A phenylalanine on a helix sits at the heart of this site, with small greasy residues beside it and charged ones around the rim. Next to that helix runs an exposed strand. The target is an Smr domain-containing protein from Suillus placidus, possibly just one domain of it, and the binder is a 66-residue miniprotein. All structures and binding effects described here come from computation, and none has been measured.

Target sequence: MPVAIGSHERPATRAPEVPVAHVVIDPHEDPKSLRLKATQEGDRMGKCFKERNEAKARNEQQRAKELTHRGEAHRVNMMLLDKEASAKIFQENNQDRRNEVDLHGLYVSEARSYFDISVQGARDRKESSLRVIVGKT

Starting binder: MKEKKILEILKDLLERLMELLFDDEKDEFIVAPNGISGPKIKSKFKKEVKKIFEETEKEIKKIKKE

Here is the predicted structure of the unmutated complex.
Amino acid sequence: MPVAIGSHERPATRAPEVPVAHVVIDPHEDPKSLRLKATQEGDRMGKCFKERNEAKARNEQQRAKELTHRGEAHRVNMMLLDKEASAKIFQENNQDRRNEVDLHGLYVSEARSYFDISVQGARDRKESSLRVIVGKT
Amino acid sequence: MKEKKILEILKDLLERLMELLFDDEKDEFIVAPNGISGPKIKSKFKKEVKKIFEETEKEIKKIKKE
């Protein structure tokens, strides 16, 4: 039989949070949509880490650990979405090209990685030069 | 080794050019065993691009002399 207090103290008991879902990437999704989703995951990651810092300040160790885990899951989702977006951008820019690589629309870190691959490819094909096209995202 | 060091210098060149260009601008450079050439300089940043290329060429020359 419940006591005179009609409910449990609600602020001390929270519903379990739903685990962060692993992202499922539609293989036909366009790069712009993938970039938007990656940004959304990055925003969610940032919110989790901000809340983690607040939980640490209140000495809420278990909640801080949970928020760290959730933030890291969002980071993984963001990285997977950006990886797929960059692969599609690179593929669309560089179909049927010889002696050149078009790196426009890529983030700097992505462009650096694809540049490595493209230089090695040009060397493997024994090409005497590589024309590199650059541009902002 | 020299080849790997030169590759890092070229990636830094790539980064500097990407940071300089506006969203709707593209430029290009050419990589060959004997060095770099380009860009087909777009008018807005001709001085800045020339400086970046001159600095990059100096770095590559230093590596080749080692």

The phenylalanine is the target's F115. The binder's first helix lays L7, L10, K11 and L14 against it, while E8, D12 and E15 form salt bridges with the target's R112. After a loop, binder residues 27 to 31 form a strand that pairs with the target's L130 to V134.

Each variant is built on the reference, the best design so far, and compared with it. Its changes carry forward only if it becomes the new reference. Residues numbered above 66 always belong to the target.

## Variant 1: E15D+L21M

The binder's E15 rests against the target's V108 and forms a salt bridge with R112. L21, in the loop, touches V134 and makes a backbone hydrogen bond with K136.

The modelled interaction gets weaker. D15 and M21 keep all of these contacts, and D24 even adds a hydrogen bond with T137, so the contacts don't explain the drop. One possibility is that aspartate suits a helix less well than glutamate.

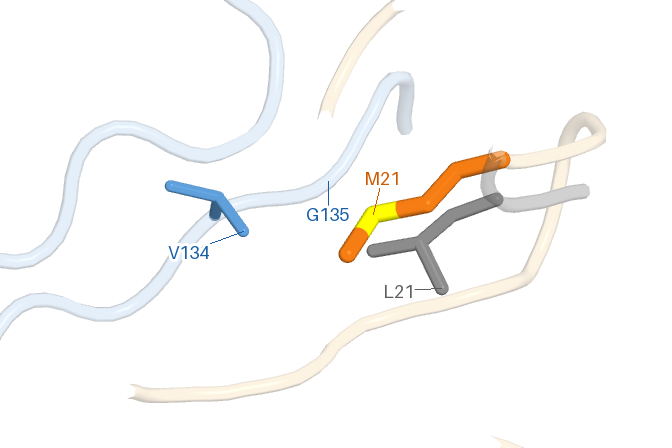
L21M beside the target's V134 and G135, with the old side chain in gray, the new one in orange and target residues in blue. Dashes in these pictures mark polar contacts in a single prediction; the text goes by what most predictions agree on, which may be fewer bonds.

## Variant 2: E8R+L14M

E8 pairs with the target's R112. L14 sits in the middle of the hydrophobic patch, against L103, A111, F115 and V134.

Computed binding goes down. R8 finds no lasting partner, M14 loses V134, and both L7 and L10 come off F115, although a few contacts form further along the helix. Placing a positive charge near R112 could be responsible, as could swapping a branched leucine for a more flexible methionine.

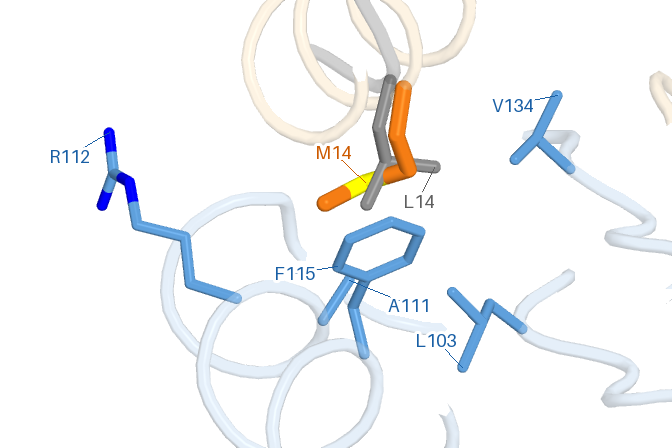
L14M among the target's L103, A111, R112, F115 and V134.

## Variant 3: L21F+F29Y

L21 contacts V134 and K136 from the loop. F29, on the binder's strand, presses its ring against F115 and V132 and shares backbone hydrogen bonding with V132.

By the model, this variant is far less likely to bind, and no reliable bound structure emerges. Tyrosine may push a polar hydroxyl into a greasy space, or phenylalanine may be too bulky at position 21. The pair cannot tell us which.

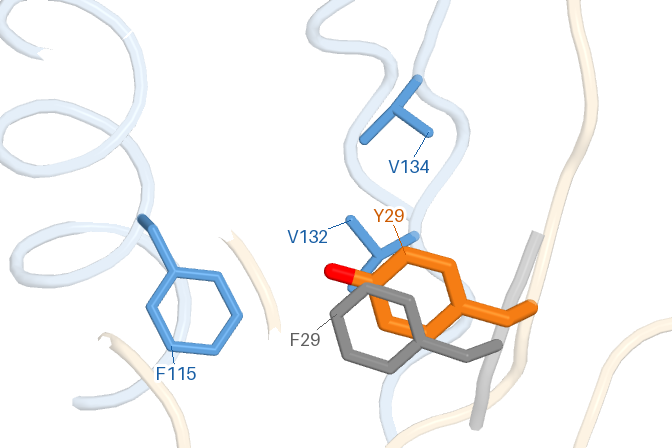
F29Y with the target's F115, V132 and V134.

## Variant 4: E28P

The strand residue E28 lies across the target's R131 and I133, forming a salt bridge with the arginine.

Proline here is expected to hurt. It still touches both residues, but the salt bridge is gone, F29 shifts from F115 to V134, and L21 loses its contacts. The missing charge probably matters, and proline's constrained backbone may also distort the strand.

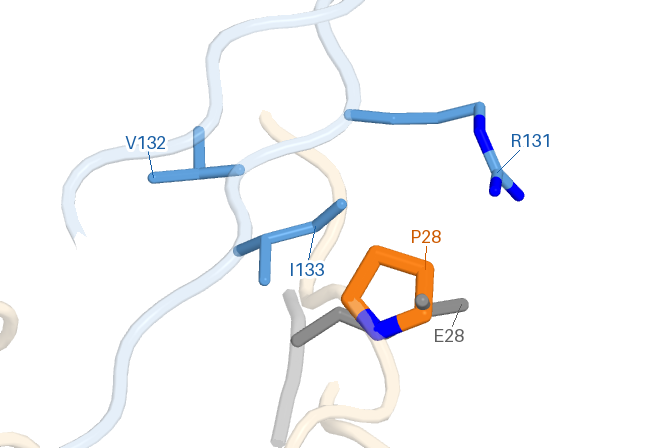
E28P next to the target's R131, V132 and I133.

## Variant 5: E15Y

This change replaces only the helix glutamate that touches V108 and pairs with R112.

Computed binding falls sharply, and the binder can no longer be placed with confidence. Tyrosine removes the negative charge and adds a large ring where the helices meet. Both could contribute, since the small, acidic aspartate in variant 1 at least preserved the contacts.

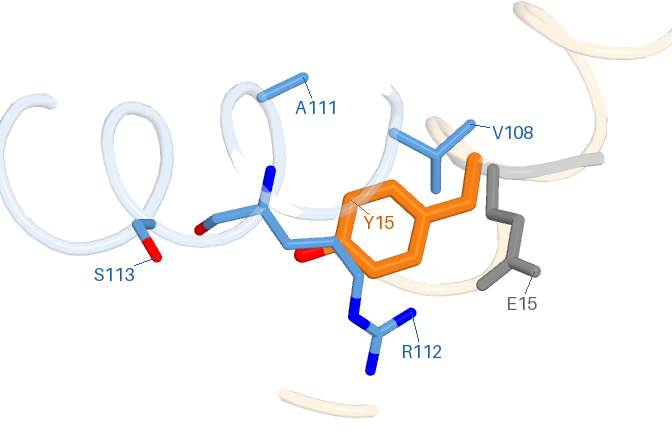
E15Y laid onto the reference pose, near the target's V108, A111, R112 and S113.

## Variant 6: E15Y+F29V

The same tyrosine replaces E15, the partner of V108 and R112, while valine replaces the F29 ring that meets F115 and V132.

The modelled interaction becomes much weaker, with no trustworthy pose. Valine favors strands but has much less reach than phenylalanine. Because E15Y alone already causes a large drop, we learn little about F29V itself.

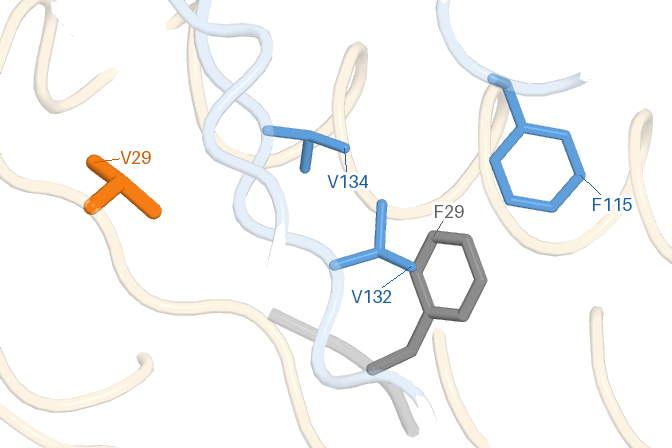
F29V laid onto the reference pose, with the target's F115, V132 and V134.

## Variant 7: E28R

Arginine takes the place of the glutamate that covers I133 and pairs with the target's R131.

The change is expected to hurt badly, and the model settles on no dependable complex. The likely cause is that attraction to R131 has turned into repulsion. That fits variant 4, where removing the charge without reversing it cost less.

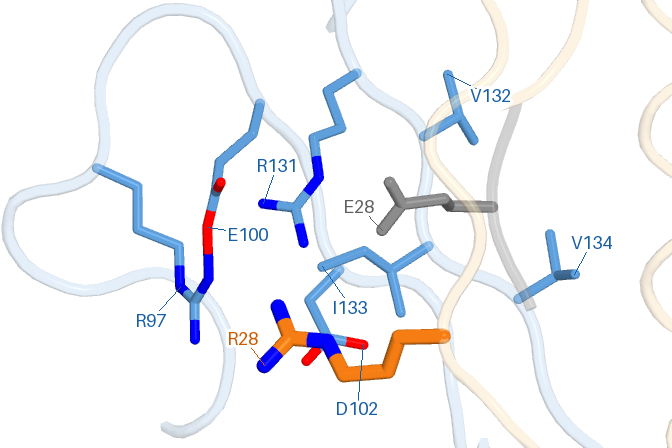
E28R laid onto the reference pose, with the target's R97, E100, D102 and R131 to V134.

## Variant 8: D27A

D27 begins the binder's strand. Its only steady contact is a backbone-to-backbone hydrogen bond with the target's V134.

The variant is more likely to bind, by the model, and becomes the reference. A27 keeps the hydrogen bond and L17 now reaches V134. Meanwhile M18 leaves V134, L21 loses its bond to K136, and E28 lies less closely on R131. That mixed exchange offers no clear explanation. Perhaps the aspartate paid a price for shedding water at the interface without finding a charged partner.

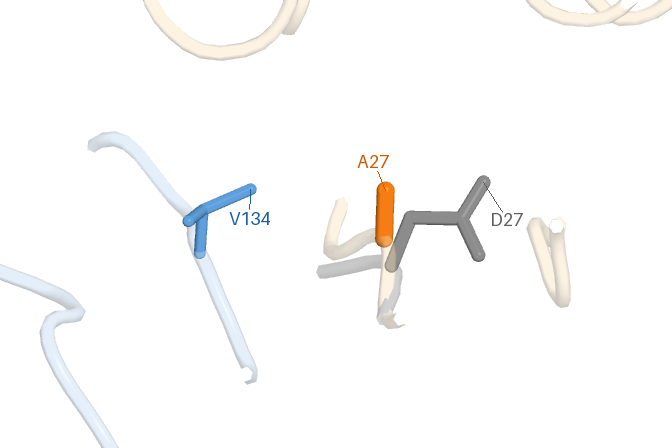
D27A beside the target's V134.

## Variant 9: P33K

P33 lies in the loop after the binder's strand and only grazes the target's S128.

Computed binding is essentially unchanged, so the reference keeps its proline. K33 brushes S128 just as lightly, and L14 loses contact with A111. This position seems too peripheral for the swap to matter.

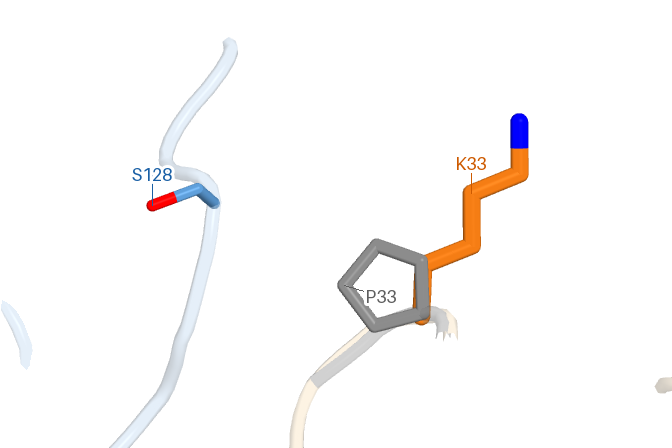
P33K near the target's S128.

## Variant 10: F22P+A27G

The loop residue F22 has no lasting contact with the target. A27 holds V134 through its backbone.

The modelled interaction gets stronger, and both changes enter the reference. P22 also stays clear of the target, and G27 keeps the backbone bond. The gains appear nearby: M18 returns to V134, L21 regains its bond with K136, and D23 forms a salt bridge with K136. A stiff proline and a flexible glycine may let the loop settle into a better shape, though neither can be credited separately.

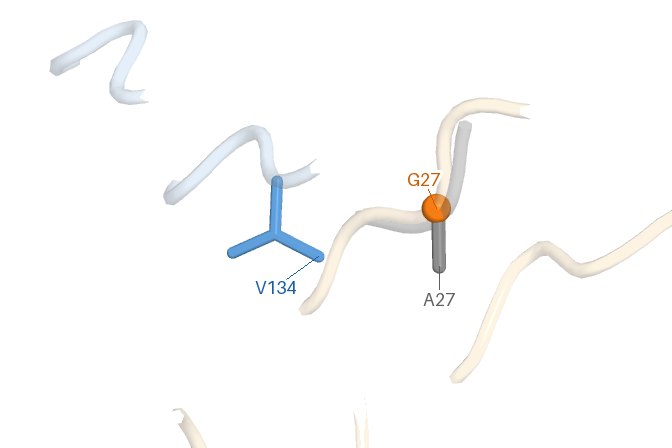
A27G beside the target's V134.

## Variant 11: D24E+V31P

D24, in the loop, makes only glancing contact with the target's T137. V31 touches F115 and forms a backbone hydrogen bond with L130 at the far end of the strand.

Computed binding drops steeply. P31 touches V132 but loses both F115 and the L130 bond. E24 has no steady partner, and the loop's polar links to K136 and T137 break. Proline is the natural suspect, because it lacks the backbone NH used in strand pairing.

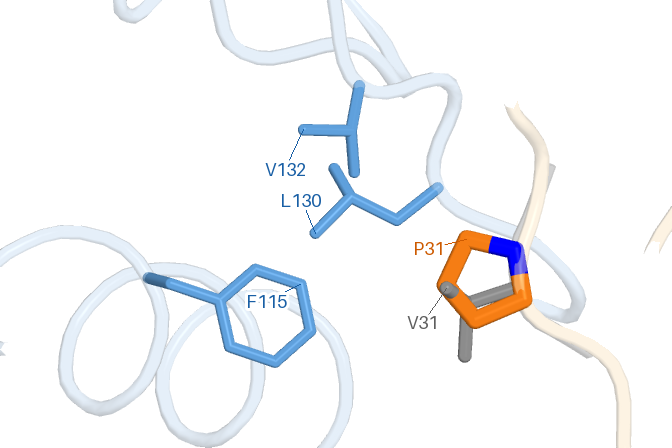
V31P with the target's F115, L130 and V132.

## Variant 12: D24E+I41P

Glutamate again replaces D24, which skims T137. The other change is at I41, a loop residue with no steady target contact.

This pair is expected to help, and it becomes the reference. E24 still only skims T137, and P41 stays off the target. Elsewhere, L7 loses F115, L14 loses L103, and L21 loses its bond with K136, so the contacts do not account for the gain. Proline might steady the binder's own fold. The result also makes D24E an unlikely main cause of the drop in variant 11.

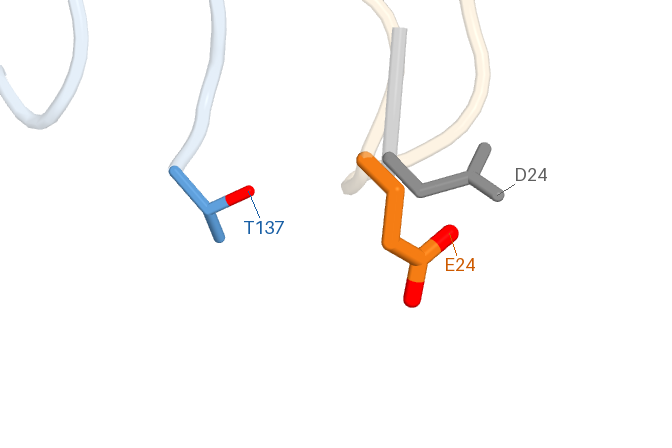
D24E near the target's T137.

## Variant 13: G27A+V31P

G27 and V31 lie at opposite ends of the binder's strand, where their backbones bond with the target's V134 and L130, respectively.

The model makes this variant much less likely to bind. A27 keeps its bond, but P31 is left merely brushing L130, and D23 loses its salt bridge with K136. Alanine at position 27 served in an earlier reference, so suspicion again falls on the proline.

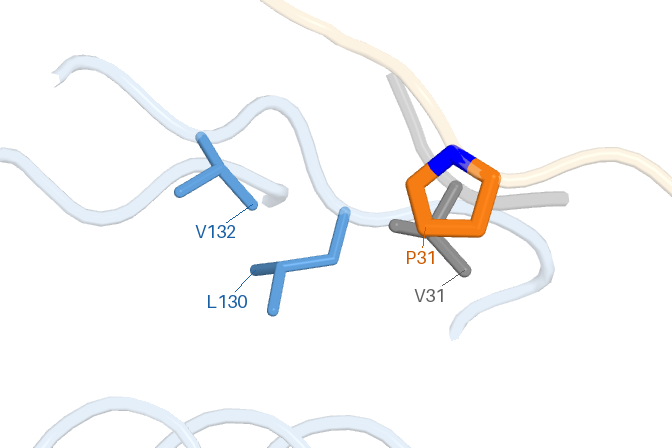
V31P beside the target's L130 and V132.

## Variant 14: L10P+K26E

L10 leans on F115 from within the binder's helix. K26, just before the strand, lies against the target's H104 and I133.

The modelled interaction weakens greatly, leaving no credible pose. A proline in mid-helix breaks backbone hydrogen bonding and could disturb the whole face presented to F115. The charge reversal at position 26 may contribute too.

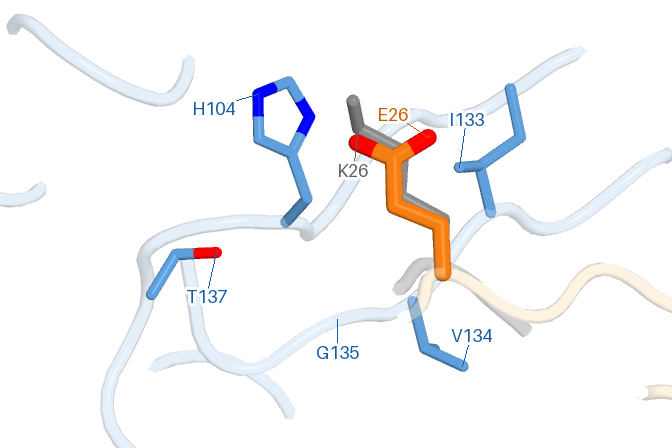
K26E with the target's H104, I133, V134, G135 and T137.

## Variant 15: E15P+F29L

E15 contacts V108 and pairs with R112, while F29 lies against F115 and V132.

Together, the changes are expected to hurt a great deal. P15 keeps V108 but has no salt bridge. L29 keeps its hold on V132 but no longer reaches F115. Along the helix, L10 loses F115, K11 loses its hydrogen bond with R112, and L14 loses A111. A distorted helix, a lost charge and a smaller side chain beside F115 are all plausible causes.

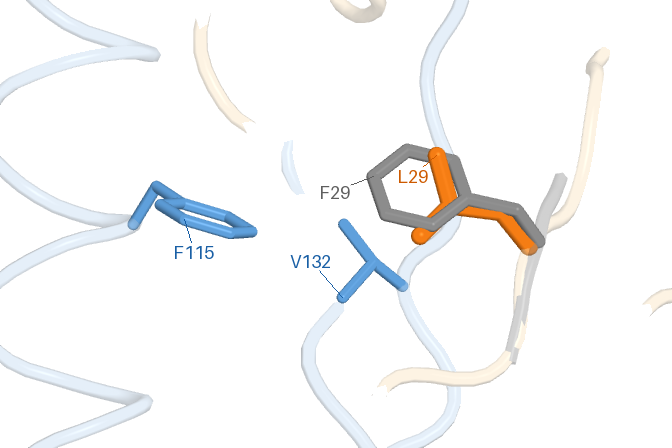
F29L with the target's F115 and V132.

## Variant 16: K11Y+L14F

K11 stretches along R112, F115 and D116, making a backbone hydrogen bond with R112 and a salt bridge with D116. L14 nestles against A111, F115 and V134.

Computed binding goes down heavily, and the binder's position becomes uncertain. Two aromatic rings may be more than this close-fitting helix face can hold, and tyrosine cannot replace lysine's charge opposite D116.

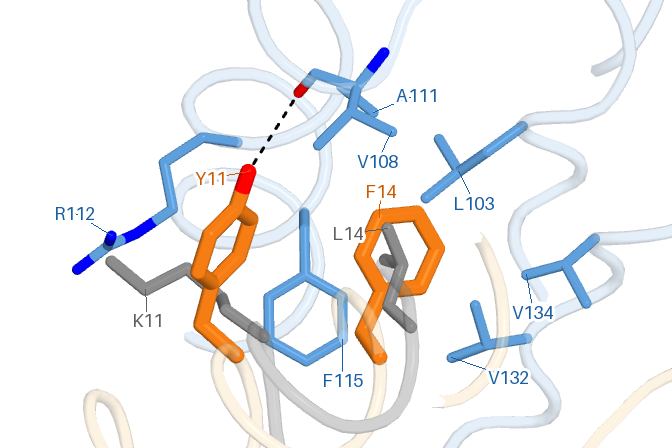
K11Y and L14F among the target's L103, V108, A111, R112, F115, V132 and V134.

## Variant 17: V31P

Here the only change is at V31, whose backbone bonds with the target's L130.

By the model, binding becomes far less likely, with no convincing complex. This isolates the change shared by variants 11 and 13 and shows that it is enough to cause a large predicted loss. The simplest reading is that the strand needs an ordinary backbone here to pair with L130.

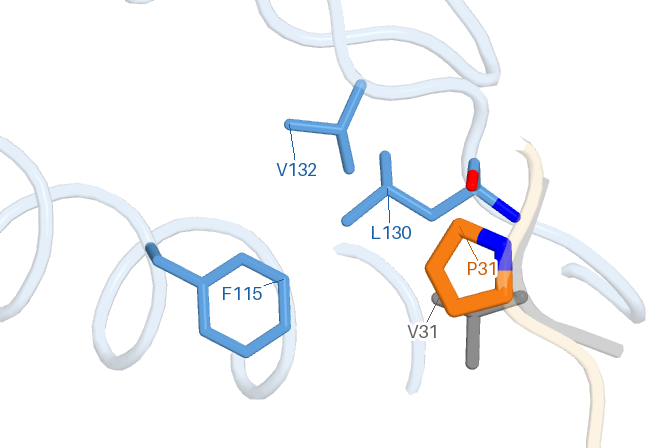
V31P with the target's F115, L130 and V132.

## Variant 18: E3L+K11A

In the current reference, E3 forms a salt bridge with the target's R123 near the start of the binder's helix. K11 lies along R112 and F115 and pairs with D116.

The modelled interaction is much weaker. L3 touches R123 without a salt bridge. A11 keeps its contacts with R112 and F115, including the backbone bond, but loses D116 entirely. The helix still meets the target, so the missing charge pairs are the likely cost, in unknown shares.

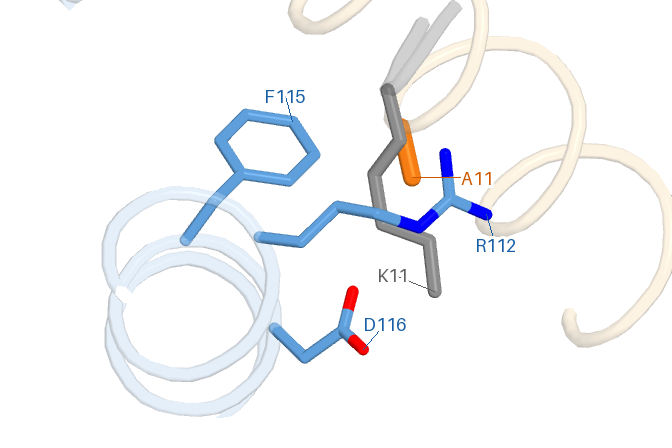
K11A beside the target's R112, F115 and D116.

## Variant 19: E3K+E24K

Lysines replace two binder glutamates: E3, which pairs with R123, and E24, which lightly touches T137.

Computed binding goes down. K3 makes only slight contact with R123, K24 still skims T137, and new hydrophobic contacts from L7 and L14 do not compensate. Losing the R123 salt bridge is a plausible cause. The drop is milder than in variant 18, which also lost that bridge, hinting that K11A accounted for much of the earlier loss.

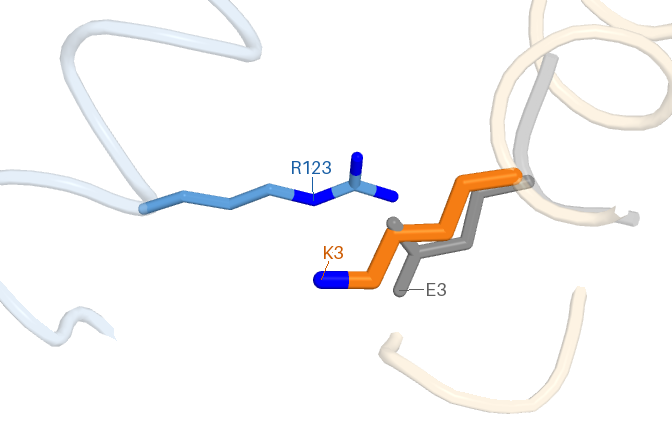
E3K near the target's R123.

## What the predictions favor

The best design is variant 12, which carries F22P, D24E, D27G and I41P. Its modelled interface is confident, and it is predicted to be far more likely to bind than the starting design.

Final binder: MKEKKILEILKDLLERLMELLPDEEKGEFIVAPNGISGPKPKSKFKKEVKKIFEETEKEIKKIKKE

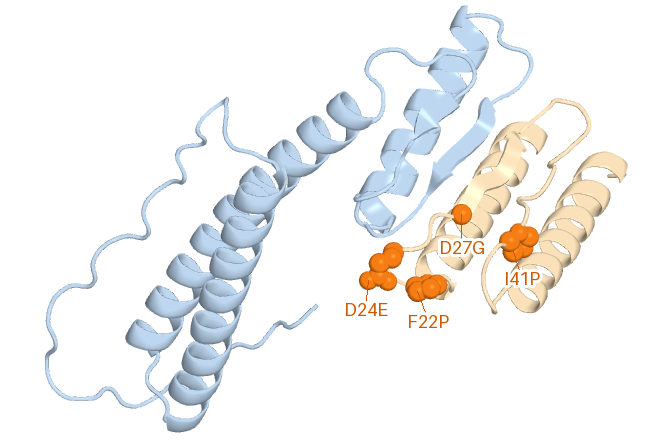
The final complex, with the target in pale blue, the binder in pale orange and the side chains that differ from the start as orange spheres.

The predictions favor an unbroken helix with aliphatic side chains at binder positions 7, 10, 14 and 18, covering the target's V108, A111, F115, V119 and V134. A phenylalanine at position 29 closes on F115 from the strand. Every variant that altered L14 or F29 fared worse, although each also carried another change.

Around that core, the model favors complementary charges: acids at 8, 12 and 15 for R112, at 3 for R123, at 28 for R131 and at 23 for K136, plus lysine at 11 for D116. Single changes support the glutamates at 15 and 28 most directly.

The strand should offer backbone hydrogen bonds at 27, 29 and 31 to the target's V134, V132 and L130, with a small, uncharged residue at 27. The predicted gains came from that position and from loop changes with little direct target contact, and proline appears welcome in those loops. Avoid it in the contacting helix and the paired strand, especially at 31, and avoid extra aromatic bulk on the helix face or positive charges opposite the target's arginines.